# Mutating a minibinder against 50S ribosomal protein L10

The target was 50S ribosomal protein L10 from Bacteroidales.

Target sequence: MAEFKLDGRMKVKSLKENFKKNFGATLRVYKSVSCRGAMADDDSTLASLRAEGYKGGELVVGGNLRVGNFEKKIAELYGIGVQVANADNSKLADDKITLVAAGK

Starting binder sequence: SLKREIYESARRILEENGFSRAAFMMVNAILGSMLENTDDPEVKEIVIDVGDMIQDDFQEVLERQ

This is the structural model for those sequences.
Amino acid sequence: MAEFKLDGRMKVKSLKENFKKNFGATLRVYKSVSCRGAMADDDSTLASLRAEGYKGGELVVGGNLRVGNFEKKIAELYGIGVQVANADNSKLADDKITLVAAGK
Amino acid sequence: SLKREIYESARRILEENGFSRAAFMMVNAILGSMLENTDDPEVKEIVIDVGDMIQDDFQEVLERQ
């Protein structure tokens, strides 16, 4: 079954690559939980993007997790926003489908 | 309930294997197989809900370490 681990040492580029490799969907990473404004730099680590007051840490992401729940867990751990889009990054995935379904 | 029964079965696999990452991967593979082999949308939602519950349980164990 598709899954991967993320933690604060991971660069945004690696996160996006692992997300695509494991689920086929596209991950957009932003500096703000609102997903408005600047996207995060590919060379930034998740720890460097972590908002004040957030603990960060490890998350093991399984492919059966809902898109909306994944986005929420990232926001809760790091205080940053992410969006899941389809494979060619042309449309946002429905929050209620699983991560693996988003990549199909 | 069906959700409780599926959850307790999945949770027991984790418990019997010490909440290892390998056990977590095995549970996710089982739940994914159930999703692929059911046509009933209510059962699909239950299995997805159980997956979310198992994810939360596993995350809680990681954070205690």

All structures and binding outcomes described here were predicted by computation, and none was measured.

## p.Met25Asn + p.Gly32Asp + p.Leu62Lys

In the binder's second helix, Met25 rested against target Glu3 and Gly32 grazed target Asn64. In its third helix, Leu62 lay against target Glu58. The variant with Asn25, Asp32 and Lys62 was predicted to bind more weakly than the reference, meaning the best design so far, here the starting sequence.

It could not be placed reliably on the target and was dropped. Trading two hydrophobic side chains for polar ones may have cost packing.

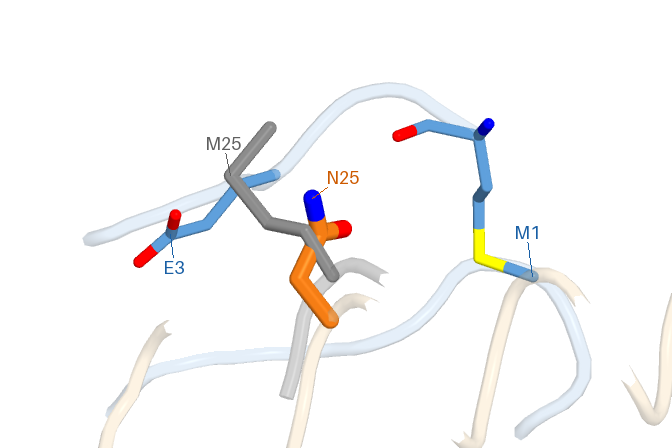
The p.Met25Asn site, with the old side chain in gray, the new one in orange, and target Met1 and Glu3 in blue. Each close-up shows one of several predicted models, with close polar atoms joined by dashes; the text goes by what most predictions agree on, which may be fewer bonds.

## p.Arg21Gln + p.Gly51Ala

Binder Arg21, in helix 2, held its positive charge near that of target Lys5, while binder Gly51, in helix 3, had no steady partner. The predicted outcome of introducing Gln21 and Ala51, compared with the reference, was a gain.

Gln21 lightly brushed target Glu3, Lys5 and Val60, and Ala51 settled against target Asn64. Relief of charge repulsion, added packing and alanine's greater helix propensity could each have contributed. Both mutations were carried forward.

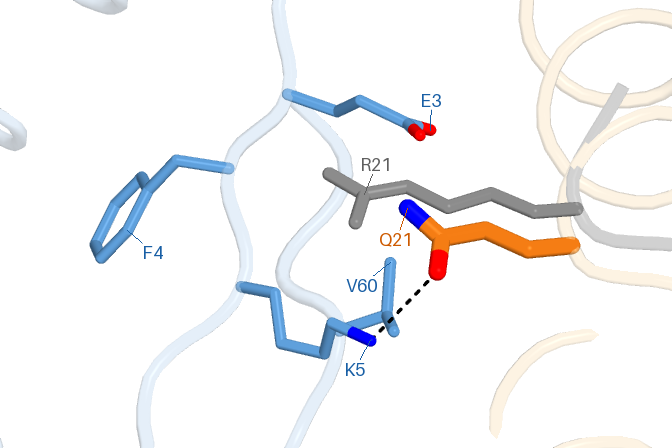
The p.Arg21Gln site with target Glu3, Phe4, Lys5 and Val60.

## p.Phe24Met + p.Leu62Asp

Binder Phe24 covered target Val60, and binder Leu62 met target Glu58. Put simply, methionine and aspartate in their places were predicted to make the binder stick far less tightly than the reference.

No dependable complex emerged. Methionine may have covered the valine less well than a flat ring, and aspartate may have been repelled by the glutamate. Neither was kept.

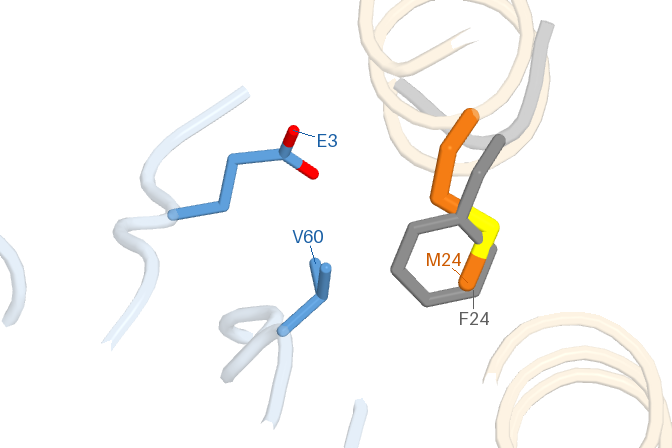
The p.Phe24Met site with target Glu3 and Val60.

## p.Asn28Asp + p.Asp52Val + p.Gln59Phe

Binder Asn28 made a backbone hydrogen bond to target Asn64. Binder Asp52 formed a salt bridge with target Arg66 and a hydrogen bond with Asn69, while binder Gln59 bonded to the backbone of target Glu58 and leaned on Leu59. Carrying all three mutations, the binder was predicted to underperform the reference by a wide margin.

Its position was unresolved, and it was discarded. Valine and phenylalanine cannot form the polar bonds of the side chains they replaced, a plausible cause, although no mutation was tested alone.

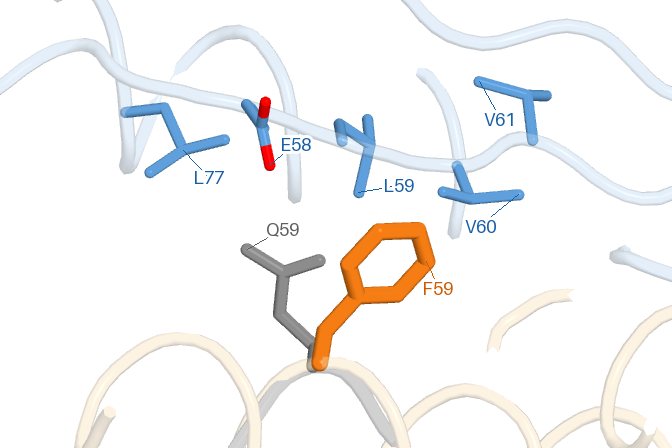
The p.Gln59Phe mutation laid onto the earlier design's pose, with target Glu58, Leu59, Val60, Val61 and Leu77.

## p.Asn28Trp + p.Glu45Asp

Binder Asn28 had its backbone hydrogen bond to target Asn64, and binder Glu45, in helix 3, paired with target Arg66. Carrying Trp28 and Asp45, the binder was expected to attach much less firmly than the reference.

Modelling gave no trustworthy arrangement, and the reference stood. Tryptophan was perhaps too large to fit beside the target loop bearing Asn64, and the shorter acid may have reached the arginine poorly.

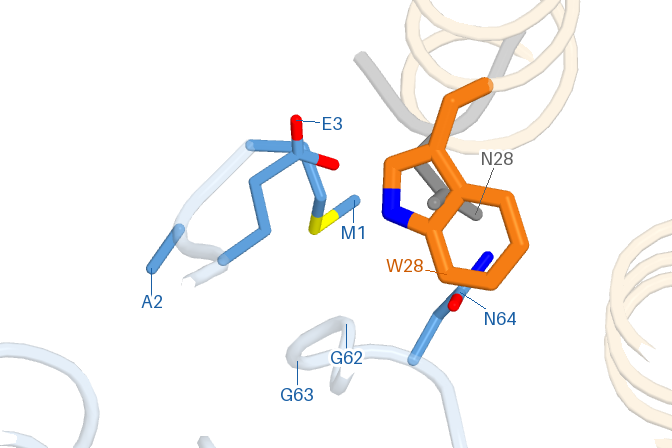
The p.Asn28Trp site with target Met1 to Glu3 and Gly62 to Asn64.

## p.Ile48Glu + p.Asp49Trp + p.Gln59Tyr

Binder Ile48 lay against target Arg66 and Thr98, binder Asp49 formed a salt bridge with that arginine, and binder Gln59 engaged target Glu58 and Leu59. The triple variant was predicted to show far weaker binding than the reference.

It found no convincing placement and was set aside. Target Arg66 probably lost both a nonpolar neighbor and a charged partner, while tyrosine may have been too bulky at binder position 59.

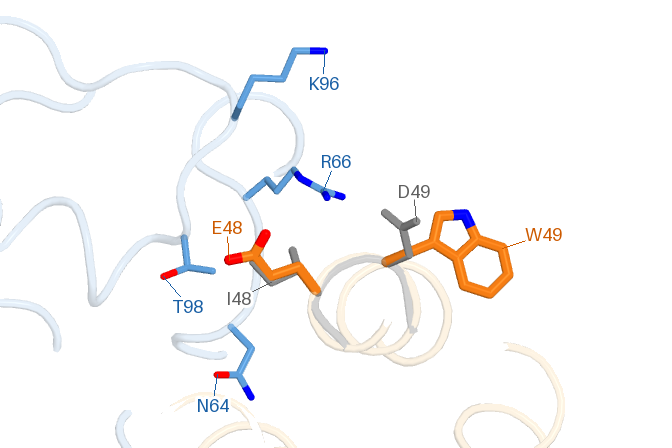
The p.Ile48Glu + p.Asp49Trp mutations laid onto the earlier design's pose, with target Asn64, Arg66, Lys96 and Thr98.

## p.Asn28Ile + p.Leu62Asp

Binder Asn28 bonded to target Asn64, and binder Leu62 touched target Glu58. Against the reference, the computed outcome for Ile28 with Asp62 was a large loss.

The new contacts could not be established. Branched, nonpolar isoleucine may have suited the polar loop poorly, and Asp62 again risked repulsion from the target glutamate. The reference was unchanged.

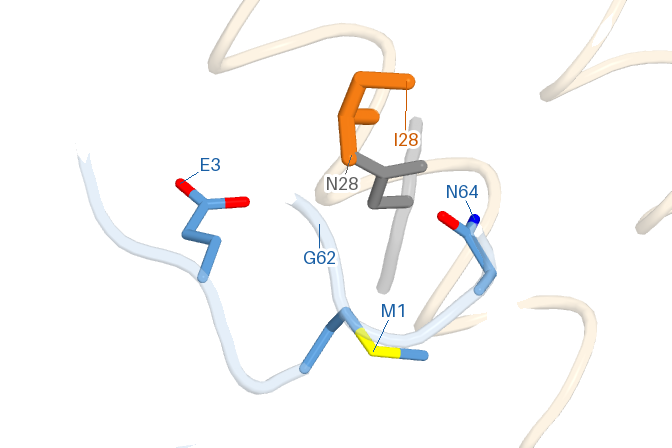
The p.Asn28Ile site with target Met1, Glu3, Gly62 and Asn64.

## p.Gln21Met + p.Asn28Tyr + p.Gly32Trp

Along binder helix 2, Gln21 skimmed target Glu3, Lys5 and Val60, Asn28 bonded to target Asn64, and Gly32 just reached target Met1 and Asn64. In short, these mutations were predicted to make the binder hold far less tightly than the reference.

The variant had no well-defined binding mode and was dropped. Two large aromatic residues a turn apart may have kept the helix from approaching the target.

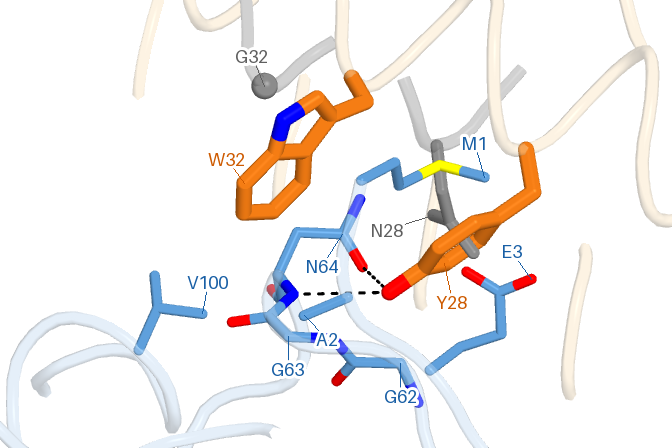
The p.Asn28Tyr + p.Gly32Trp sites with target Met1 to Glu3, Gly62 to Asn64, and Val100.

## p.Met25Arg + p.Leu62Ser + p.Glu63Gln

Binder Met25 and Leu62 rested on target Glu3 and Glu58, respectively, and binder Glu63 formed a salt bridge with target Lys55. With all three replaced, the binder roughly matched the reference in predicted binding.

Arg25 kept the packing against target Glu3 and added a salt bridge to it. Ser62 had no steady contact, and Gln63 only grazed target Glu58 and Leu77. Elsewhere, hydrogen bonds appeared from binder Gln21 to target Glu3, and from binder Asp52 and Gln55 to the target backbone at Arg66 and Gly62, while binder Gln59 lost its backbone partner. Gains and losses may have cancelled, and the mutations were not kept.

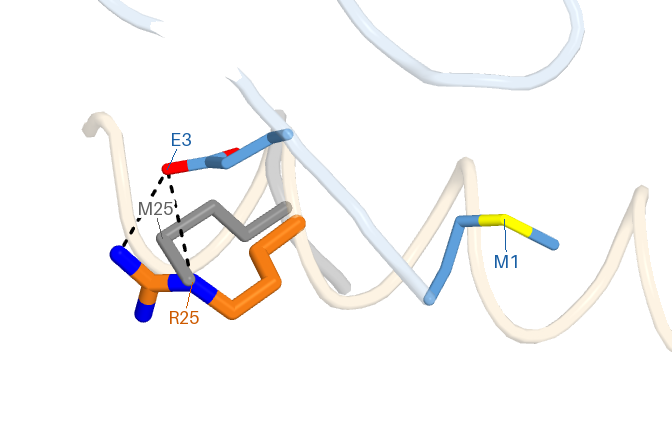
The p.Met25Arg site with target Met1 and Glu3.

## p.Phe24Asp + p.Ala51Ser

Binder Phe24 sat on target Val60, and binder Ala51 on target Asn64. Carrying Asp24 and Ser51, the binder was expected to attach far less firmly than the reference.

No reliable complex was obtained, so the reference stood. Burying a carboxylate against valine is costly and seemed the likelier cause, though serine may also have weakened helix 3.

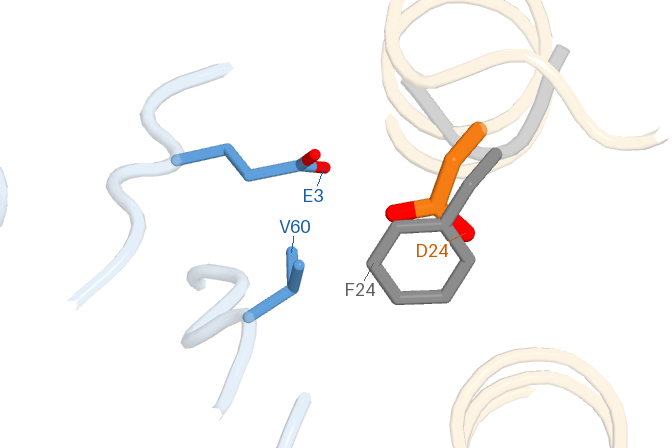
The p.Phe24Asp site with target Glu3 and Val60.

## p.Ala10Gly + p.Asn28Asp + p.Arg64Ser

Binder Ala10, in helix 1, and Arg64, in helix 3, had no steady target contacts, whereas binder Asn28 made its backbone hydrogen bond to target Asn64. This variant was predicted to show stronger binding than the reference.

Asp28 kept that bond, added hydrogen bonds to target Asn64 and the Gly63 backbone, and nestled against target Gly62 and Asn64. Binder Phe24 and Gln55 also gained contacts with target Gly62, as did binder Ala29 with target Met1. Gly10 and Ser64 stayed out of contact, so the fit of aspartate to the loop was the likeliest explanation, though it was not isolated. This suggested that the earlier loss involving Asp28 arose from Val52, Phe59 or both. All three mutations were carried forward.

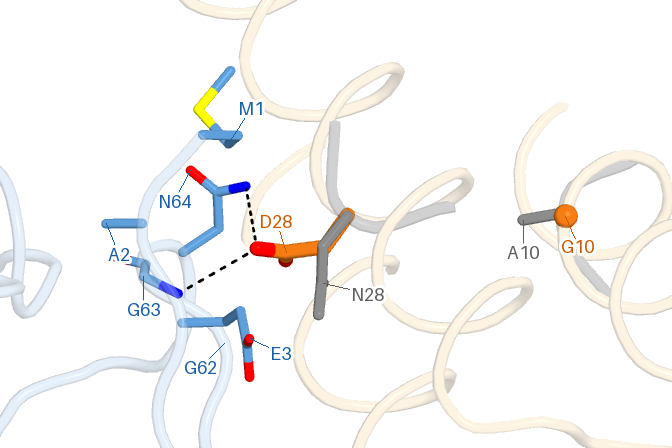
A view of p.Ala10Gly + p.Asn28Asp with target Met1 to Glu3 and Gly62 to Asn64.

## p.Ile48Asp + p.Asp52Tyr

In the new reference, binder Ile48 contacted target Arg66 and Thr98, and binder Asp52 hydrogen-bonded to target Asn69. The predicted outcome for Asp48 with Tyr52 was a heavy loss.

The variant could not be positioned with confidence and was dropped. An acid at 48 apparently could not make up for losing isoleucine's packing and putting a bulky ring at 52.

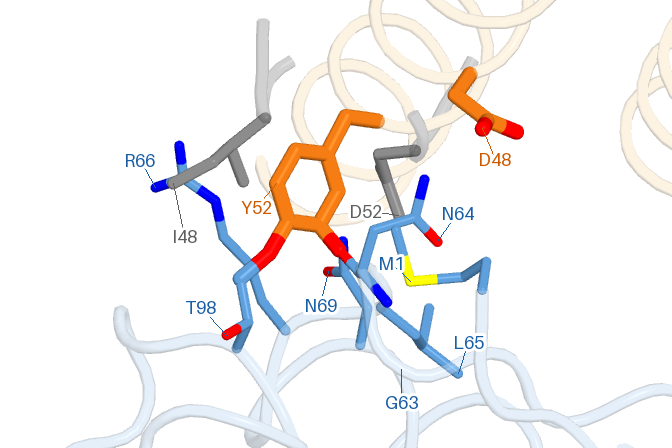
The p.Ile48Asp + p.Asp52Tyr sites with target residues including Asn64, Arg66, Asn69 and Thr98.

## p.Ala51Leu + p.Asp52Pro + p.Phe58His

Binder Ala51 touched target Asn64, Asp52 bonded to target Asn69, and Phe58 lay against target Val60. Put simply, these mutations were predicted to leave the binder sticking much less tightly than the reference.

No clear binding geometry resulted, and none was kept. Proline probably distorted helix 3, while leucine may have crowded the target loop and histidine offered the valine a more polar ring.

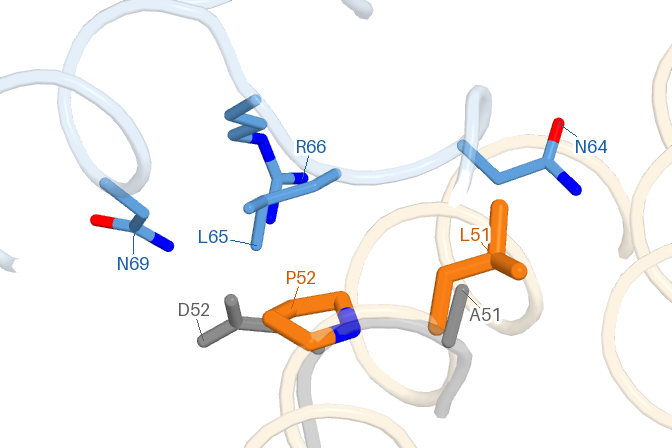
The p.Ala51Leu + p.Asp52Pro mutations laid onto the earlier design's pose, with target Asn64, Leu65, Arg66 and Asn69.

## p.Gln55Asn + p.Gln59Thr

Binder Gln55 hydrogen-bonded to the target backbone at Val60 and Gly62 and rested on Leu65. Binder Gln59 bonded to the backbone of target Glu58 and touched Leu59. With both glutamines replaced, the binder was predicted to outperform the reference by a wide margin.

Asn55 retained the contacts with target Gly62 and Leu65, and Thr59 hydrogen-bonded to target Lys73. Binder Phe24 now reached target Val61, and binder Asp52 lay against target Arg66 and bonded to its backbone. Binder Leu62 lost its contact with target Glu58, and Glu63 its salt bridge with target Lys55. The shorter side chains may together have let the middle of helix 3 seat more closely. Both were carried forward.

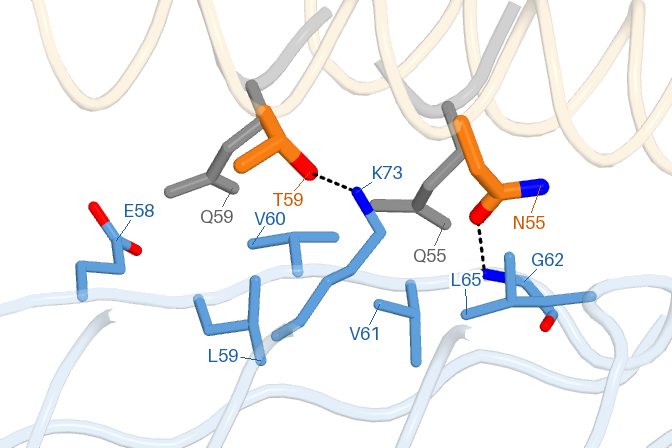
The p.Gln55Asn + p.Gln59Thr sites with target Glu58 to Gly62, Leu65 and Lys73.

## p.Leu31Met + p.Asp52Leu

Binder Leu31, in helix 2, scarcely met target Asn64, whereas binder Asp52 now held target Arg66 through packing, a salt bridge and a hydrogen bond to its backbone. Carrying Met31 and Leu52, the binder was expected to attach far less firmly than the reference.

Its placement was uncertain, and it was discarded. Leucine resembles aspartate in shape but lacks its charge and hydrogen bonding, which probably mattered more than the change at 31.

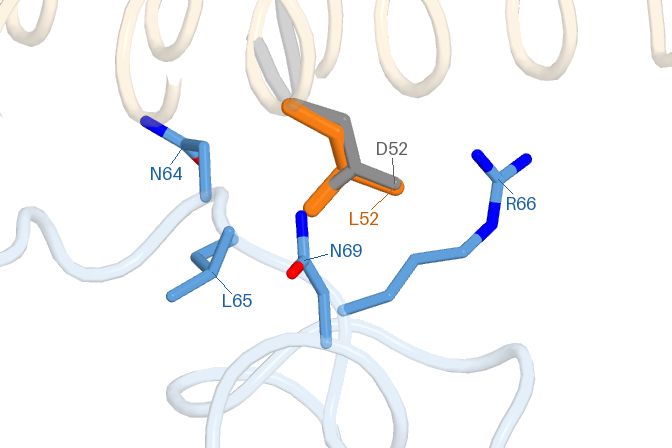
The p.Asp52Leu mutation laid onto the earlier design's pose, with target Asn64, Leu65, Arg66 and Asn69.

## p.Asp28Lys + p.Phe58Leu

Binder Asp28 engaged the target loop from Gly62 to Asn64, and binder Phe58 covered target Val60. The variant with Lys28 and Leu58 was predicted to show much weaker binding than the reference.

No credible interface was modelled, and the reference stood. Lysine is long and cannot accept hydrogen bonds as a carboxylate does, so it likely disrupted the loop contacts, while leucine may have covered less of the valine.

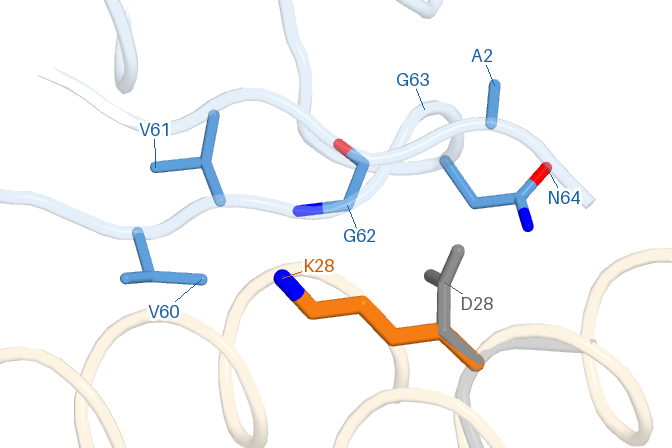
The p.Asp28Lys mutation laid onto the earlier design's pose, with target Ala2 and Val60 to Asn64.

## p.Met25Trp + p.Glu45Arg + p.Asp56Lys

Binder Met25 touched target Glu3, and binder Glu45 paired with target Arg66. Binder Asp56 paired with target Lys73 and hydrogen-bonded to Asn69. Relative to the reference, the computed outcome of these mutations was a large loss.

The complex remained undefined, and the variant was dropped. Both charge reversals presumably turned attraction into repulsion, leaving the effect of tryptophan unknown.

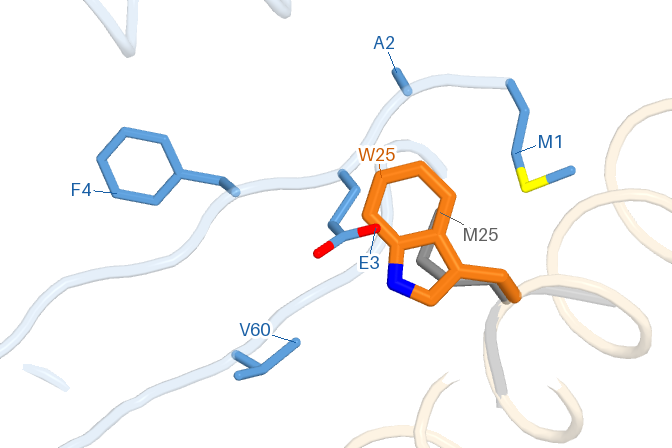
The p.Met25Trp mutation laid onto the earlier design's pose, with target Met1 to Phe4 and Val60.

## p.Asp28His + p.Ile48Asn

Binder Asp28 bonded to target Gly63 and Asn64, and binder Ile48 leaned on target Arg66 and Thr98. In short, His28 and Asn48 were predicted to make the binder hold far less tightly than the reference.

No contacts could be assigned reliably, and neither mutation was kept. Histidine may have fitted the loop less well than a small acid, and asparagine offered less nonpolar surface than isoleucine.

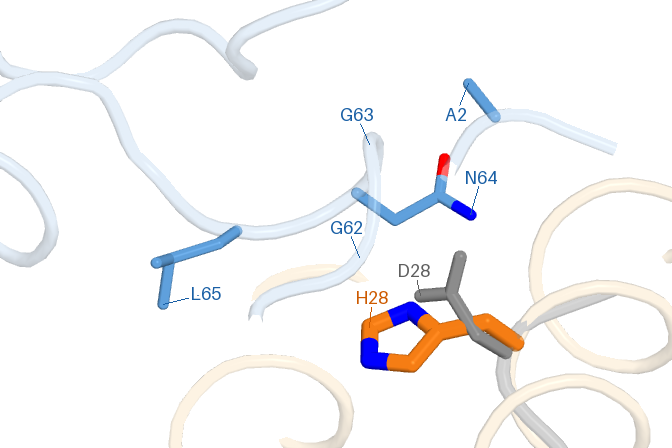
The p.Asp28His mutation laid onto the earlier design's pose, with target Ala2 and Gly62 to Leu65.

## p.Met25His + p.Asp49Trp + p.Asn55Lys

Binder Met25 met target Glu3, and binder Asp49 paired with target Arg66. Binder Asn55 bonded to the backbone of target Gly62 and touched Leu65. Carrying these mutations, the binder was predicted to fall far short of the reference.

It had no settled position on the target and was set aside. Removing an acid and adding a long cation probably suited this basic surface poorly, although the three effects could not be separated.

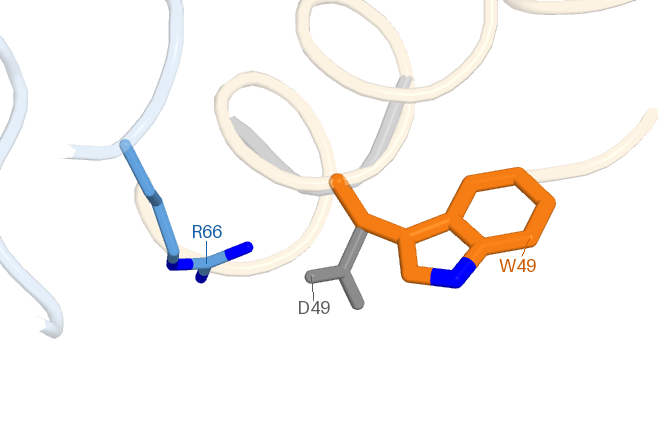
The p.Asp49Trp mutation laid onto the earlier design's pose, with target Arg66.

## The resulting design and what the target favored

The best design carried p.Ala10Gly + p.Arg21Gln + p.Asn28Asp + p.Gly51Ala + p.Gln55Asn + p.Gln59Thr + p.Arg64Ser. It was predicted to bind far better than the starting binder, with a confidently modelled interface.

Final binder sequence: SLKREIYESGRRILEENGFSQAAFMMVDAILGSMLENTDDPEVKEIVIDVADMINDDFTEVLESQ

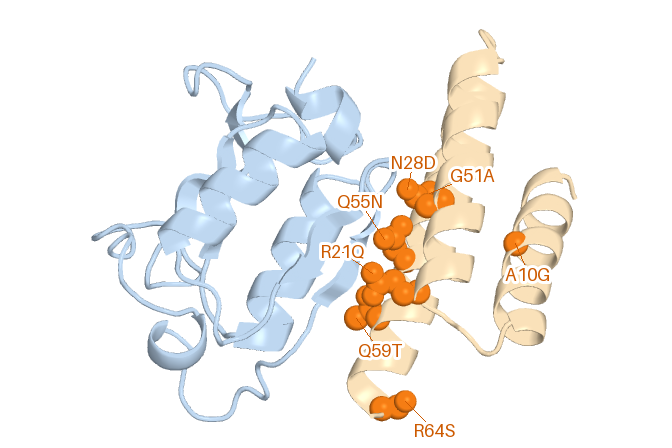
The whole final complex, with the target in pale blue, the binder in pale orange, and side chains that differ from the start as orange spheres.

The predictions favored an acidic face on binder helix 3, with Glu45, Asp49 and Asp52 around target Arg66, and Asp56 meeting target Asn69 and Lys73. They also favored nonpolar support from binder Phe24 and Phe58 on target Val60, and from binder Ile48 against target Arg66 and Thr98.

Along the target loop from Gly62 to Leu65, compact binder side chains fared best: aspartate at 28, alanine at 51 and asparagine at 55. Neutral polar residues suited binder position 59, facing target Lys73, and position 21, near target Glu3 and Lys5. Binder positions 25, 62 and 63 seemed more tolerant, since one variant changed all three with little net effect.

Because mutations always came in groups, preferences at single positions remained inferences. With that caution, the predictions argued against bulky, nonpolar or positive residues at binder position 28, aspartate at 62, replacement of either phenylalanine or Ile48, and removal or reversal of the charges facing target Arg66 and Lys73.